Antibody variants against a KTSC domain-containing protein

The target is a KTSC domain-containing protein from unclassified Betaproteobacteria.

Target sequence: MERKRVNSSKLRSVGYDEKTRTLEIEMSNGQVFQYSGVYPEVYRRFMAAPNPTTFFDDKIADEYAAKRV

Starting antibody Fv, numbered sequentially along each chain: VH: QVQLVESGGGVVRPGRSLRLSCAASGFTVSEVGMNWVRQAPGKGLEWVAYINFLGDPIYYRDSVKGRFTISRDDSKNTLYLQMNSLRTEDTAVYYCARTQRLTTRGGTSRLRIGVWGLGTTVTVSS VL: DIVMTQSPLSLSVTPGEPASISCRSSQSLLNIFDNIKLDWYLQKPGHSPQLLIYLASNRVSGVPDRFSGSGSGTEYTLKISRVEAEDVGVYYCMQSLQYPLTFGQGTKLEIK

Predicted starting complex, target first:
Amino acid sequence: MERKRVNSSKLRSVGYDEKTRTLEIEMSNGQVFQYSGVYPEVYRRFMAAPNPTTFFDDKIADEYAAKRV
Amino acid sequence: QVQLVESGGGVVRPGRSLRLSCAASGFTVSEVGMNWVRQAPGKGLEWVAYINFLGDPIYYRDSVKGRFTISRDDSKNTLYLQMNSLRTEDTAVYYCARTQRLTTRGGTSRLRIGVWGLGTTVTVSS
Amino acid sequence: DIVMTQSPLSLSVTPGEPASISCRSSQSLLNIFDNIKLDWYLQKPGHSPQLLIYLASNRVSGVPDRFSGSGSGTEYTLKISRVEAEDVGVYYCMQSLQYPLTFGQGTKLEIK
């Protein structure tokens, strides 16, 4: 999955596959997680957020089923 | 400044419907996840339903699936619980509750259920 | 569903003495980010529940330091080092690892 860099000390890059509704997040420590069932609007808001770390903590981390990749 | 006020409770016969409202102030209901939690007389707390900040996903406890519907009206800043086919075991005080951002000593921020309304009483009896 | 079991269900304590409330989960509450998804609530008589401890061991701002939470895996404890009259009420543990969210049965704390 292609990812775009984000401005965050915690998160390195974020990718999204609209067909599978899968959000992929690379953490600054190199760990990669995939989140299932994520609407395209969540991804668009995430990439537009003034603070990606806060958006992740508030809207992603505990809201969707996640797996380590 | 953050406040949640429930209304719409009452006494109804089994099989009837009620709609509970939870009016929010000091925040926008579309910013956070919202919950309904109930407490039967003399009993413990029981989680009922959850709605995500975008309105999906939605989760219910099994005993209310197909009978209850959680929803919100963002223009009125109000959370709802539509309760159909009410049963005597649905008798409870119903609370709405929202998450709040809390930071651990290690610097991690997470949303935890931390702001509760005053509750509204639903009695289902014949 | 994750079953949460509290003990004791009732506790009567002399003011100034310690109290301890246990909570056992039917499975580990550790999520993939190594957060323990266990919170403690107090419901004072006639009031809505209030959050005391989140993520097993973190006190909410304004909660006195005589309250402490600990535990891991499936076993968790809320301790009150010196019980005061304002501490009366029903204490609940709650897991938020998975839906449905589930509470323990509650522990009623009274003053002798």

All structures here are computer models, and every effect on binding is predicted from them rather than measured.

1. The first round makes the heavy-chain change D56->I in CDR-H2, where the aspartate lies against target Y39 and hydrogen-bonds to it. The predicted effect is neutral, and the starting design remains the current lead. Isoleucine still touches Y39 but cannot form the bond, which suggests that the bond is worth little or that nonpolar contact makes up for it.

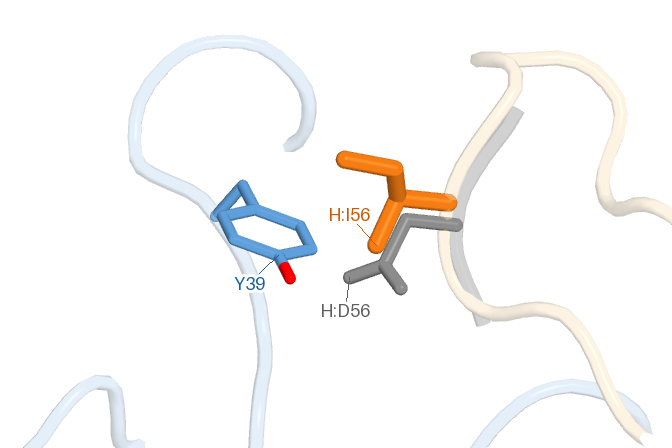
Heavy-chain D56->I beside target Y39, with the old side chain in gray, the new one in orange and the target in blue. Throughout, dashed lines are the polar contacts of just the one model drawn; only those that persist from model to model count as bonds in the text.

2. Heavy-chain S109->T alters a CDR-H3 serine that rests against target D57. This has a neutral predicted effect and is not kept. Threonine meets the same aspartate, and its extra methyl group appears to find nothing more to do.

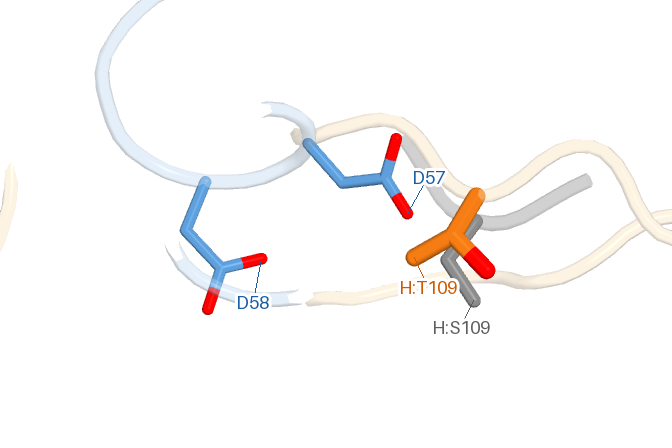
Heavy-chain S109->T near target D57 and D58.

3. In the same loop, heavy-chain L111->T replaces a leucine in contact with target D58. The predicted effect is negligible, so the leucine stays. The smaller, more polar threonine still reaches D58, and heavy-chain R101 also settles against that residue. A large hydrophobic side chain does not seem essential here.

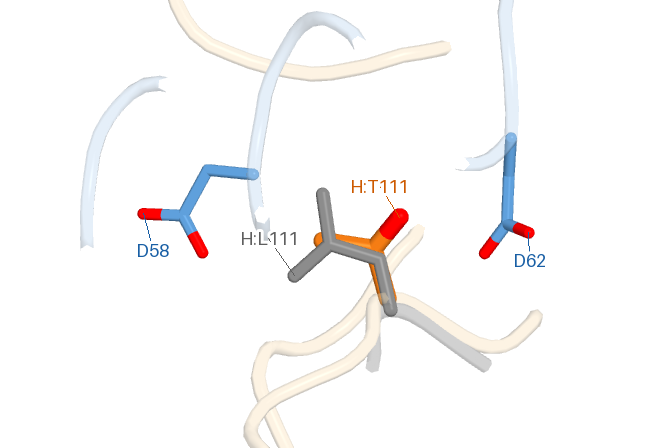
Heavy-chain L111->T with target D58 and D62.

4. Light-chain F33->Y adds a hydroxyl to a CDR-L1 ring that sits among target F33, Y35, F56 and A61. The predicted effect is positive, and the variant becomes the current lead. Tyrosine keeps those neighbors and adds a hydrogen bond to target Y35. The likely advantage is that it gains a polar partner without giving up the ring's fit in a largely aromatic patch.

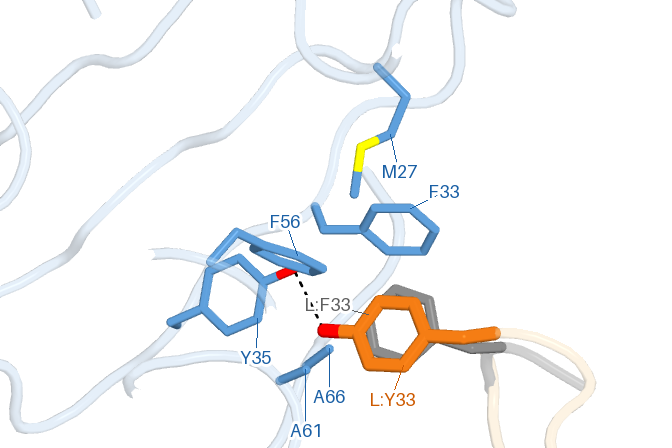
Light-chain F33->Y among target F33, Y35, F56 and A61.

5. Heavy-chain F53->W enlarges a CDR-H2 residue that leans on target K59. With a positive predicted effect, the tryptophan joins the current lead. It spreads across target V42, R45, F55, K59 and E63 and hydrogen-bonds to the backbone of K59, while light-chain Y33 gains a bond to the backbone of target A61. The indole probably suits this site because it offers both a broader surface and an NH donor that phenylalanine lacks.

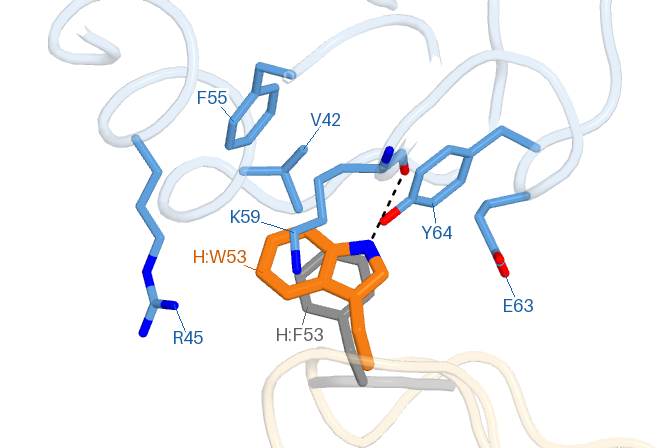
Heavy-chain F53->W with target V42, R45, F55, K59 and E63.

6. This round combines heavy-chain R101->N + light-chain Y33->V. The arginine, in CDR-H3, forms a salt bridge with target D58. The tyrosine touches target Y35, F56 and A61, with hydrogen bonds to Y35 and the A61 backbone. The predicted effect is strongly negative, and neither change is kept. Asparagine holds D58 by a hydrogen bond instead, and valine contacts only target F33; a new bond from light-chain N31 to target D62 does not compensate. Losing the charge pair and losing the ring could both matter, but this round cannot separate them.

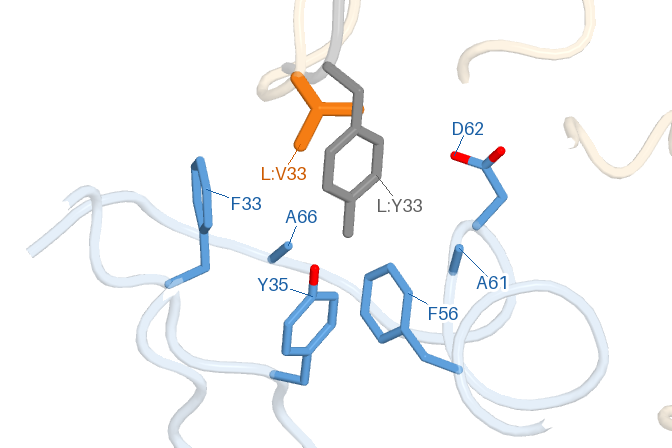
Light-chain Y33->V with target F33, Y35, F56, A61 and D62.

7. Heavy-chain Y50->K + P57->K places two lysines in CDR-H2. The tyrosine hydrogen-bonds to target E63, while the proline only grazes target E63 and Y64. Together they have a positive predicted effect, and both enter the current lead. Heavy-chain K50 forms a salt bridge with E63, and heavy-chain K57 runs along Y64 and bonds to the backbone of target G37. Nearby, heavy-chain D56 switches its hydrogen bond from target Y39 to Y64. The bonds from heavy-chain N52 to target E63 and from light-chain Y33 to target A61 disappear. Positive charge plausibly suits this acidic stretch, though neither lysine can be credited alone.

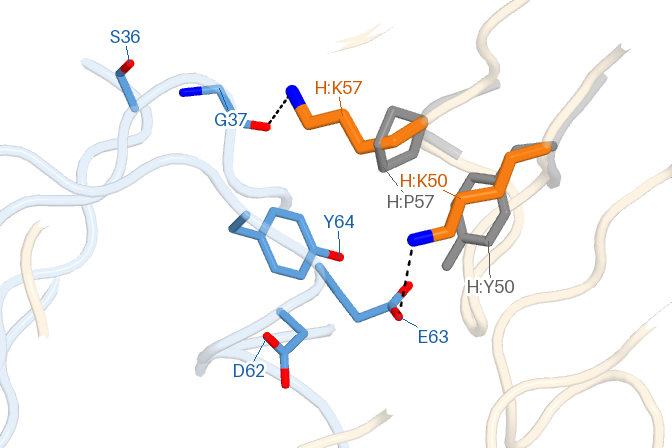
Heavy-chain Y50->K + P57->K near target G37, E63 and Y64.

8. Heavy-chain R110->A trims a CDR-H3 arginine that forms a salt bridge with target D57 and touches A61 and D62, but also lies near the target's positive K10. The predicted effect is neutral, leaving the current lead as it is. Alanine just brushes D62, heavy-chain L111 now meets target E63, and light-chain Y33 regains its bond to the target A61 backbone. These contacts and the relief of charge repulsion may offset the lost bridge.

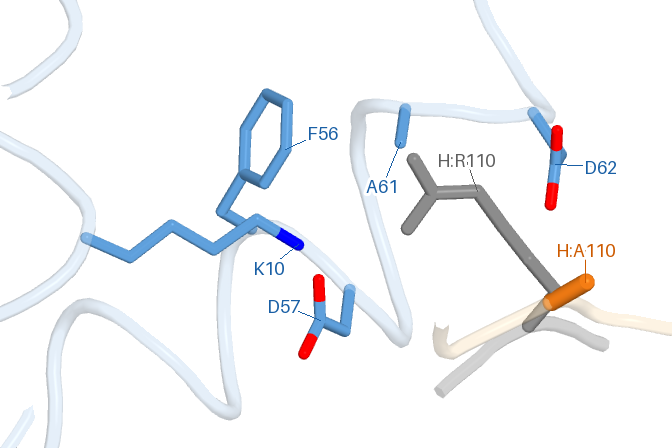
Heavy-chain R110->A with target K10, D57, A61 and D62.

9. Heavy-chain N52->F replaces a CDR-H2 asparagine that now hydrogen-bonds to target Y64. Here the predicted effect is large and negative, so the asparagine is retained. Phenylalanine lies against target E63 and cannot make the old bond. Heavy-chain D56 loses its close packing with Y64, and heavy-chain K57 shifts its bond from the backbone of target G37 to that of E63. A bulky ring seems to disturb the loop's polar network.

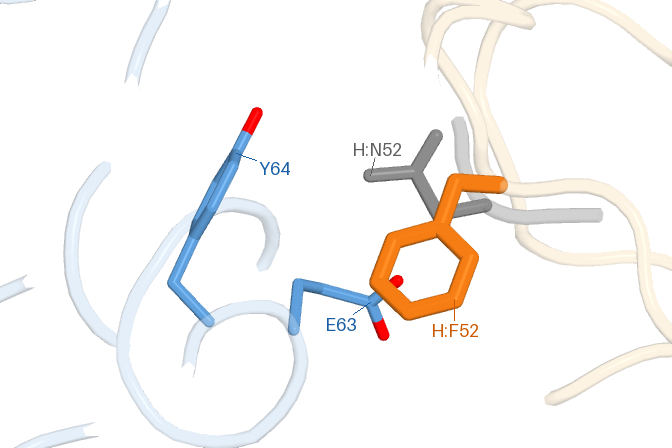
Heavy-chain N52->F beside target E63 and Y64.

10. Heavy-chain R101->Y exchanges the arginine paired with target D58 for an aromatic residue. The predicted effect is negative, and the change is dropped. Tyrosine touches D58 but has no charge to offer it. Heavy-chain R110 also loses its hold on target D57 and A61, and heavy-chain L111 comes away from D58. The salt bridge from position 101 probably helps seat CDR-H3, a reading consistent with round 6.

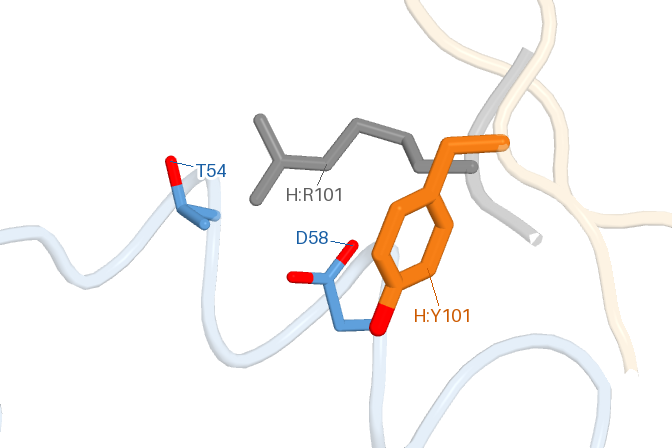
Heavy-chain R101->Y with target T54 and D58.

11. Heavy-chain S109->K puts a positive charge where serine touches target D57. The round is neutral in its predicted effect, and serine stays. Lysine contacts D57 without forming a salt bridge, and heavy-chain R110 loses contact with target A61. Since serine, threonine and lysine fare alike, this position looks tolerant. Placing opposite charges near each other does not ensure that they pair.

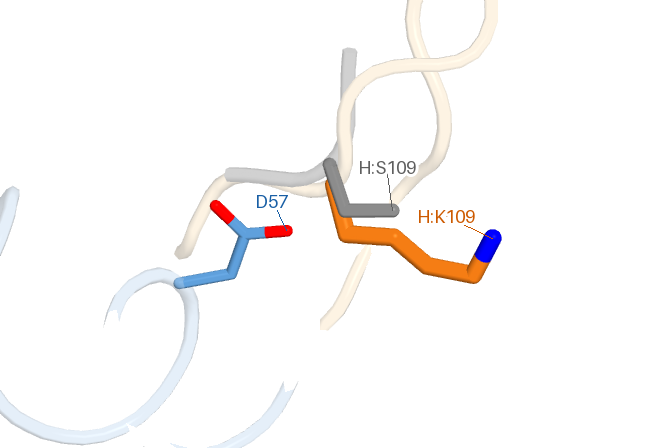
Heavy-chain S109->K beside target D57.

12. Next comes heavy-chain L54->V + light-chain Y33->F. The CDR-H2 leucine only skims target Y39, E41, V42, R45 and Y64. The tyrosine sits among target F33, Y35, F56 and A61 and bonds to Y35. A strongly negative predicted effect leaves the current lead unchanged. Valine touches V42, while phenylalanine keeps the aromatic neighbors but loses A61 and the hydrogen bond. Other contacts go too, including those of heavy-chain K57 with target G37 and light-chain I32 with target R68. The missing hydroxyl is a plausible contributor, given round 4, but the pair alone cannot divide the cost.

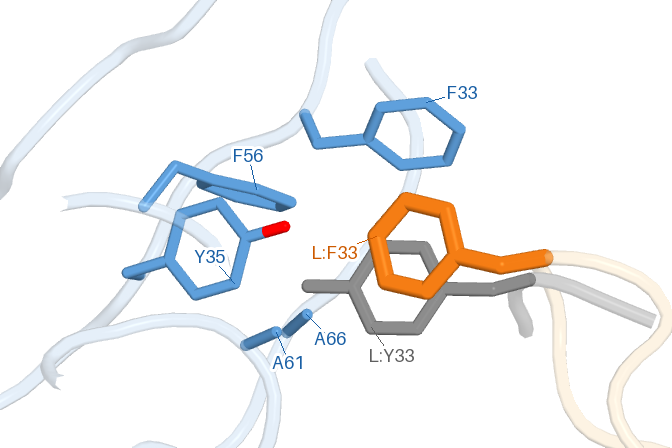
Light-chain Y33->F among target F33, Y35, F56 and A61.

13. Heavy-chain W53->D puts a small acid in place of the indole that covers target V42, R45, F55, K59 and E63 and bonds to the K59 backbone. The predicted effect is negative by a wide margin, and tryptophan is kept. Aspartate makes a salt bridge with K59 but gives up the broad contact. Heavy-chain E31 and K57 also lose hydrogen bonds to target K59 and G37, respectively. With tryptophan ahead of both phenylalanine and aspartate, this site appears to value coverage over charge pairing.

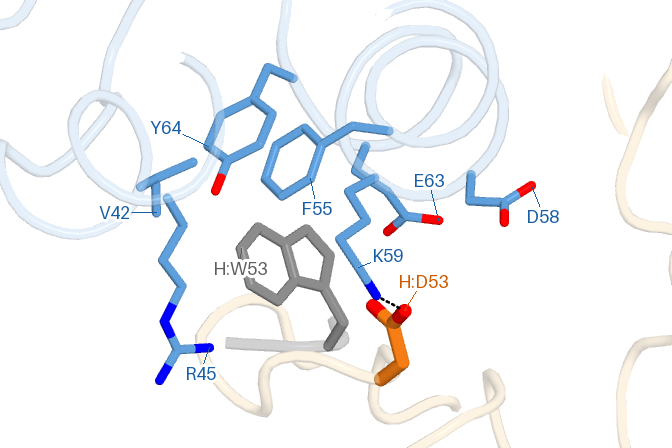
Heavy-chain W53->D with target V42, R45, F55, K59 and E63.

14. Light-chain Y33->F is made alone, removing the hydroxyl that bonds to target Y35 from a ring that also touches target F33, F56 and A61. Its predicted effect is negative, so tyrosine remains. Phenylalanine lies against target F33, Y35 and A66, and losses elsewhere include the bridge from heavy-chain R110 to target D57. This mirrors round 4 and supports a role for the hydroxyl. The larger drop in round 12 suggests that valine at heavy-chain position 54 carries an additional cost in that pair.

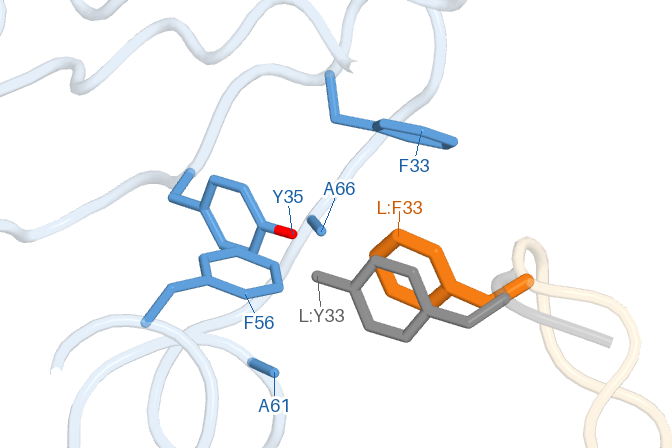
Light-chain Y33->F with target F33, Y35, F56, A61 and A66.

15. Heavy-chain L54->F + R110->S changes both CDR-H2 and CDR-H3. The leucine makes only glancing contact around target Y39, E41, V42 and R45. The arginine pairs with target D57, touches A61 and D62, and sits near K10. The predicted effect is positive, and both changes pass into the current lead. Phenylalanine lies against Y39, E41, V42 and R45, whereas serine scarcely reaches D62. Heavy-chain L111 gains contact with target E63, and heavy-chain W53 leaves target R45. Light-chain Y33 loses target F56 but recovers its bond to the A61 backbone. Because removing the arginine is neutral in round 8, fuller packing by the ring is a reasonable explanation, although neither change is tested alone.

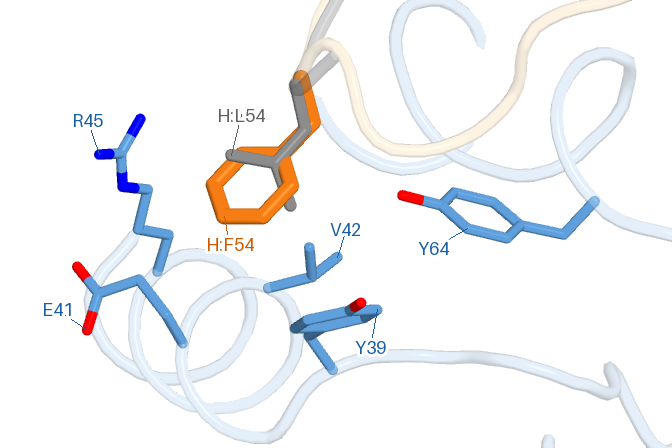
Heavy-chain L54->F with target Y39, E41, V42 and R45.

16. Heavy-chain E31->D + K57->L shortens an acid in CDR-H1 and removes a charge from CDR-H2. The glutamate holds target K59 through a salt bridge and a backbone hydrogen bond; the lysine touches target Y64 and bonds to the G37 backbone. The predicted effect is neutral, and neither change is adopted. Aspartate preserves the links to K59, leucine keeps the Y64 contact without the G37 bond, and heavy-chain W53 regains target R45. The G37 bond may therefore be dispensable, though the changes could mask each other.

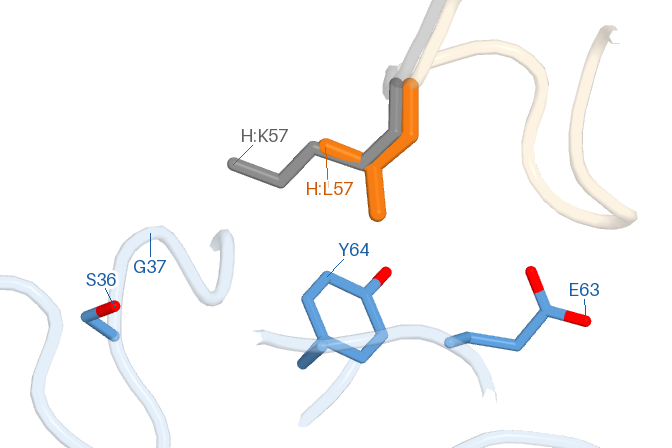
Heavy-chain K57->L near target G37, E63 and Y64.

The best design overall is the current lead from round 15, whose predicted binding is far better than that of the start and whose interface is modelled with confidence. It carries heavy-chain Y50->K + F53->W + L54->F + P57->K + R110->S and light-chain F33->Y.

Final sequence: VH: QVQLVESGGGVVRPGRSLRLSCAASGFTVSEVGMNWVRQAPGKGLEWVAKINWFGDKIYYRDSVKGRFTISRDDSKNTLYLQMNSLRTEDTAVYYCARTQRLTTRGGTSSLRIGVWGLGTTVTVSS VL: DIVMTQSPLSLSVTPGEPASISCRSSQSLLNIYDNIKLDWYLQKPGHSPQLLIYLASNRVSGVPDRFSGSGSGTEYTLKISRVEAEDVGVYYCMQSLQYPLTFGQGTKLEIK

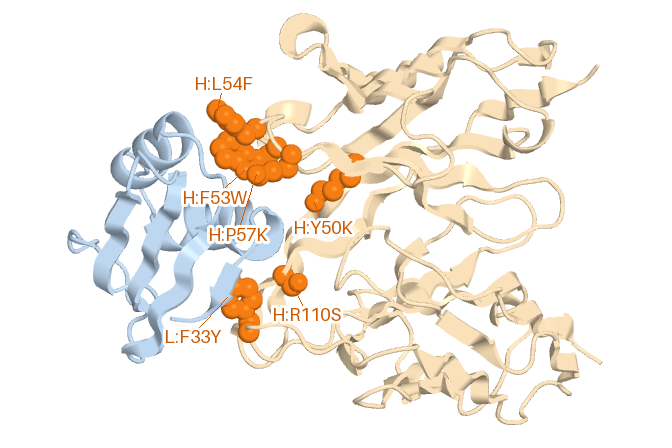
The whole final complex, with the target in pale blue, the antibody in pale orange and the side chains that differ from the start as orange spheres.

Against this target, the predictions favor aromatic side chains that can also donate a hydrogen bond. The clearest cases are tryptophan at heavy-chain 53, against the helical surface around target V42, F55 and K59, and tyrosine at light-chain 33, beside target F33 and Y35. Phenylalanine at heavy-chain 54 extends the packing toward target Y39 and R45, although its support comes from a paired change.

The predictions also favor positive partners for the target's acidic residues, most directly heavy-chain R101 for target D58. Heavy-chain K50, introduced alongside K57, meets target E63, and light-chain K37, which is never varied, meets target D62. Small, polar asparagine is preferred to phenylalanine at heavy-chain 52. Heavy-chain positions 31, 56, 109, 110 and 111 tolerate the replacements tried, and 57 accepts leucine in a paired change.

The changes to avoid, by these predictions, are removing the hydroxyl or ring at light-chain 33, trading the indole at heavy-chain 53 for a small charged group, putting a bulky ring at heavy-chain 52, and giving up the positive charge at heavy-chain 101.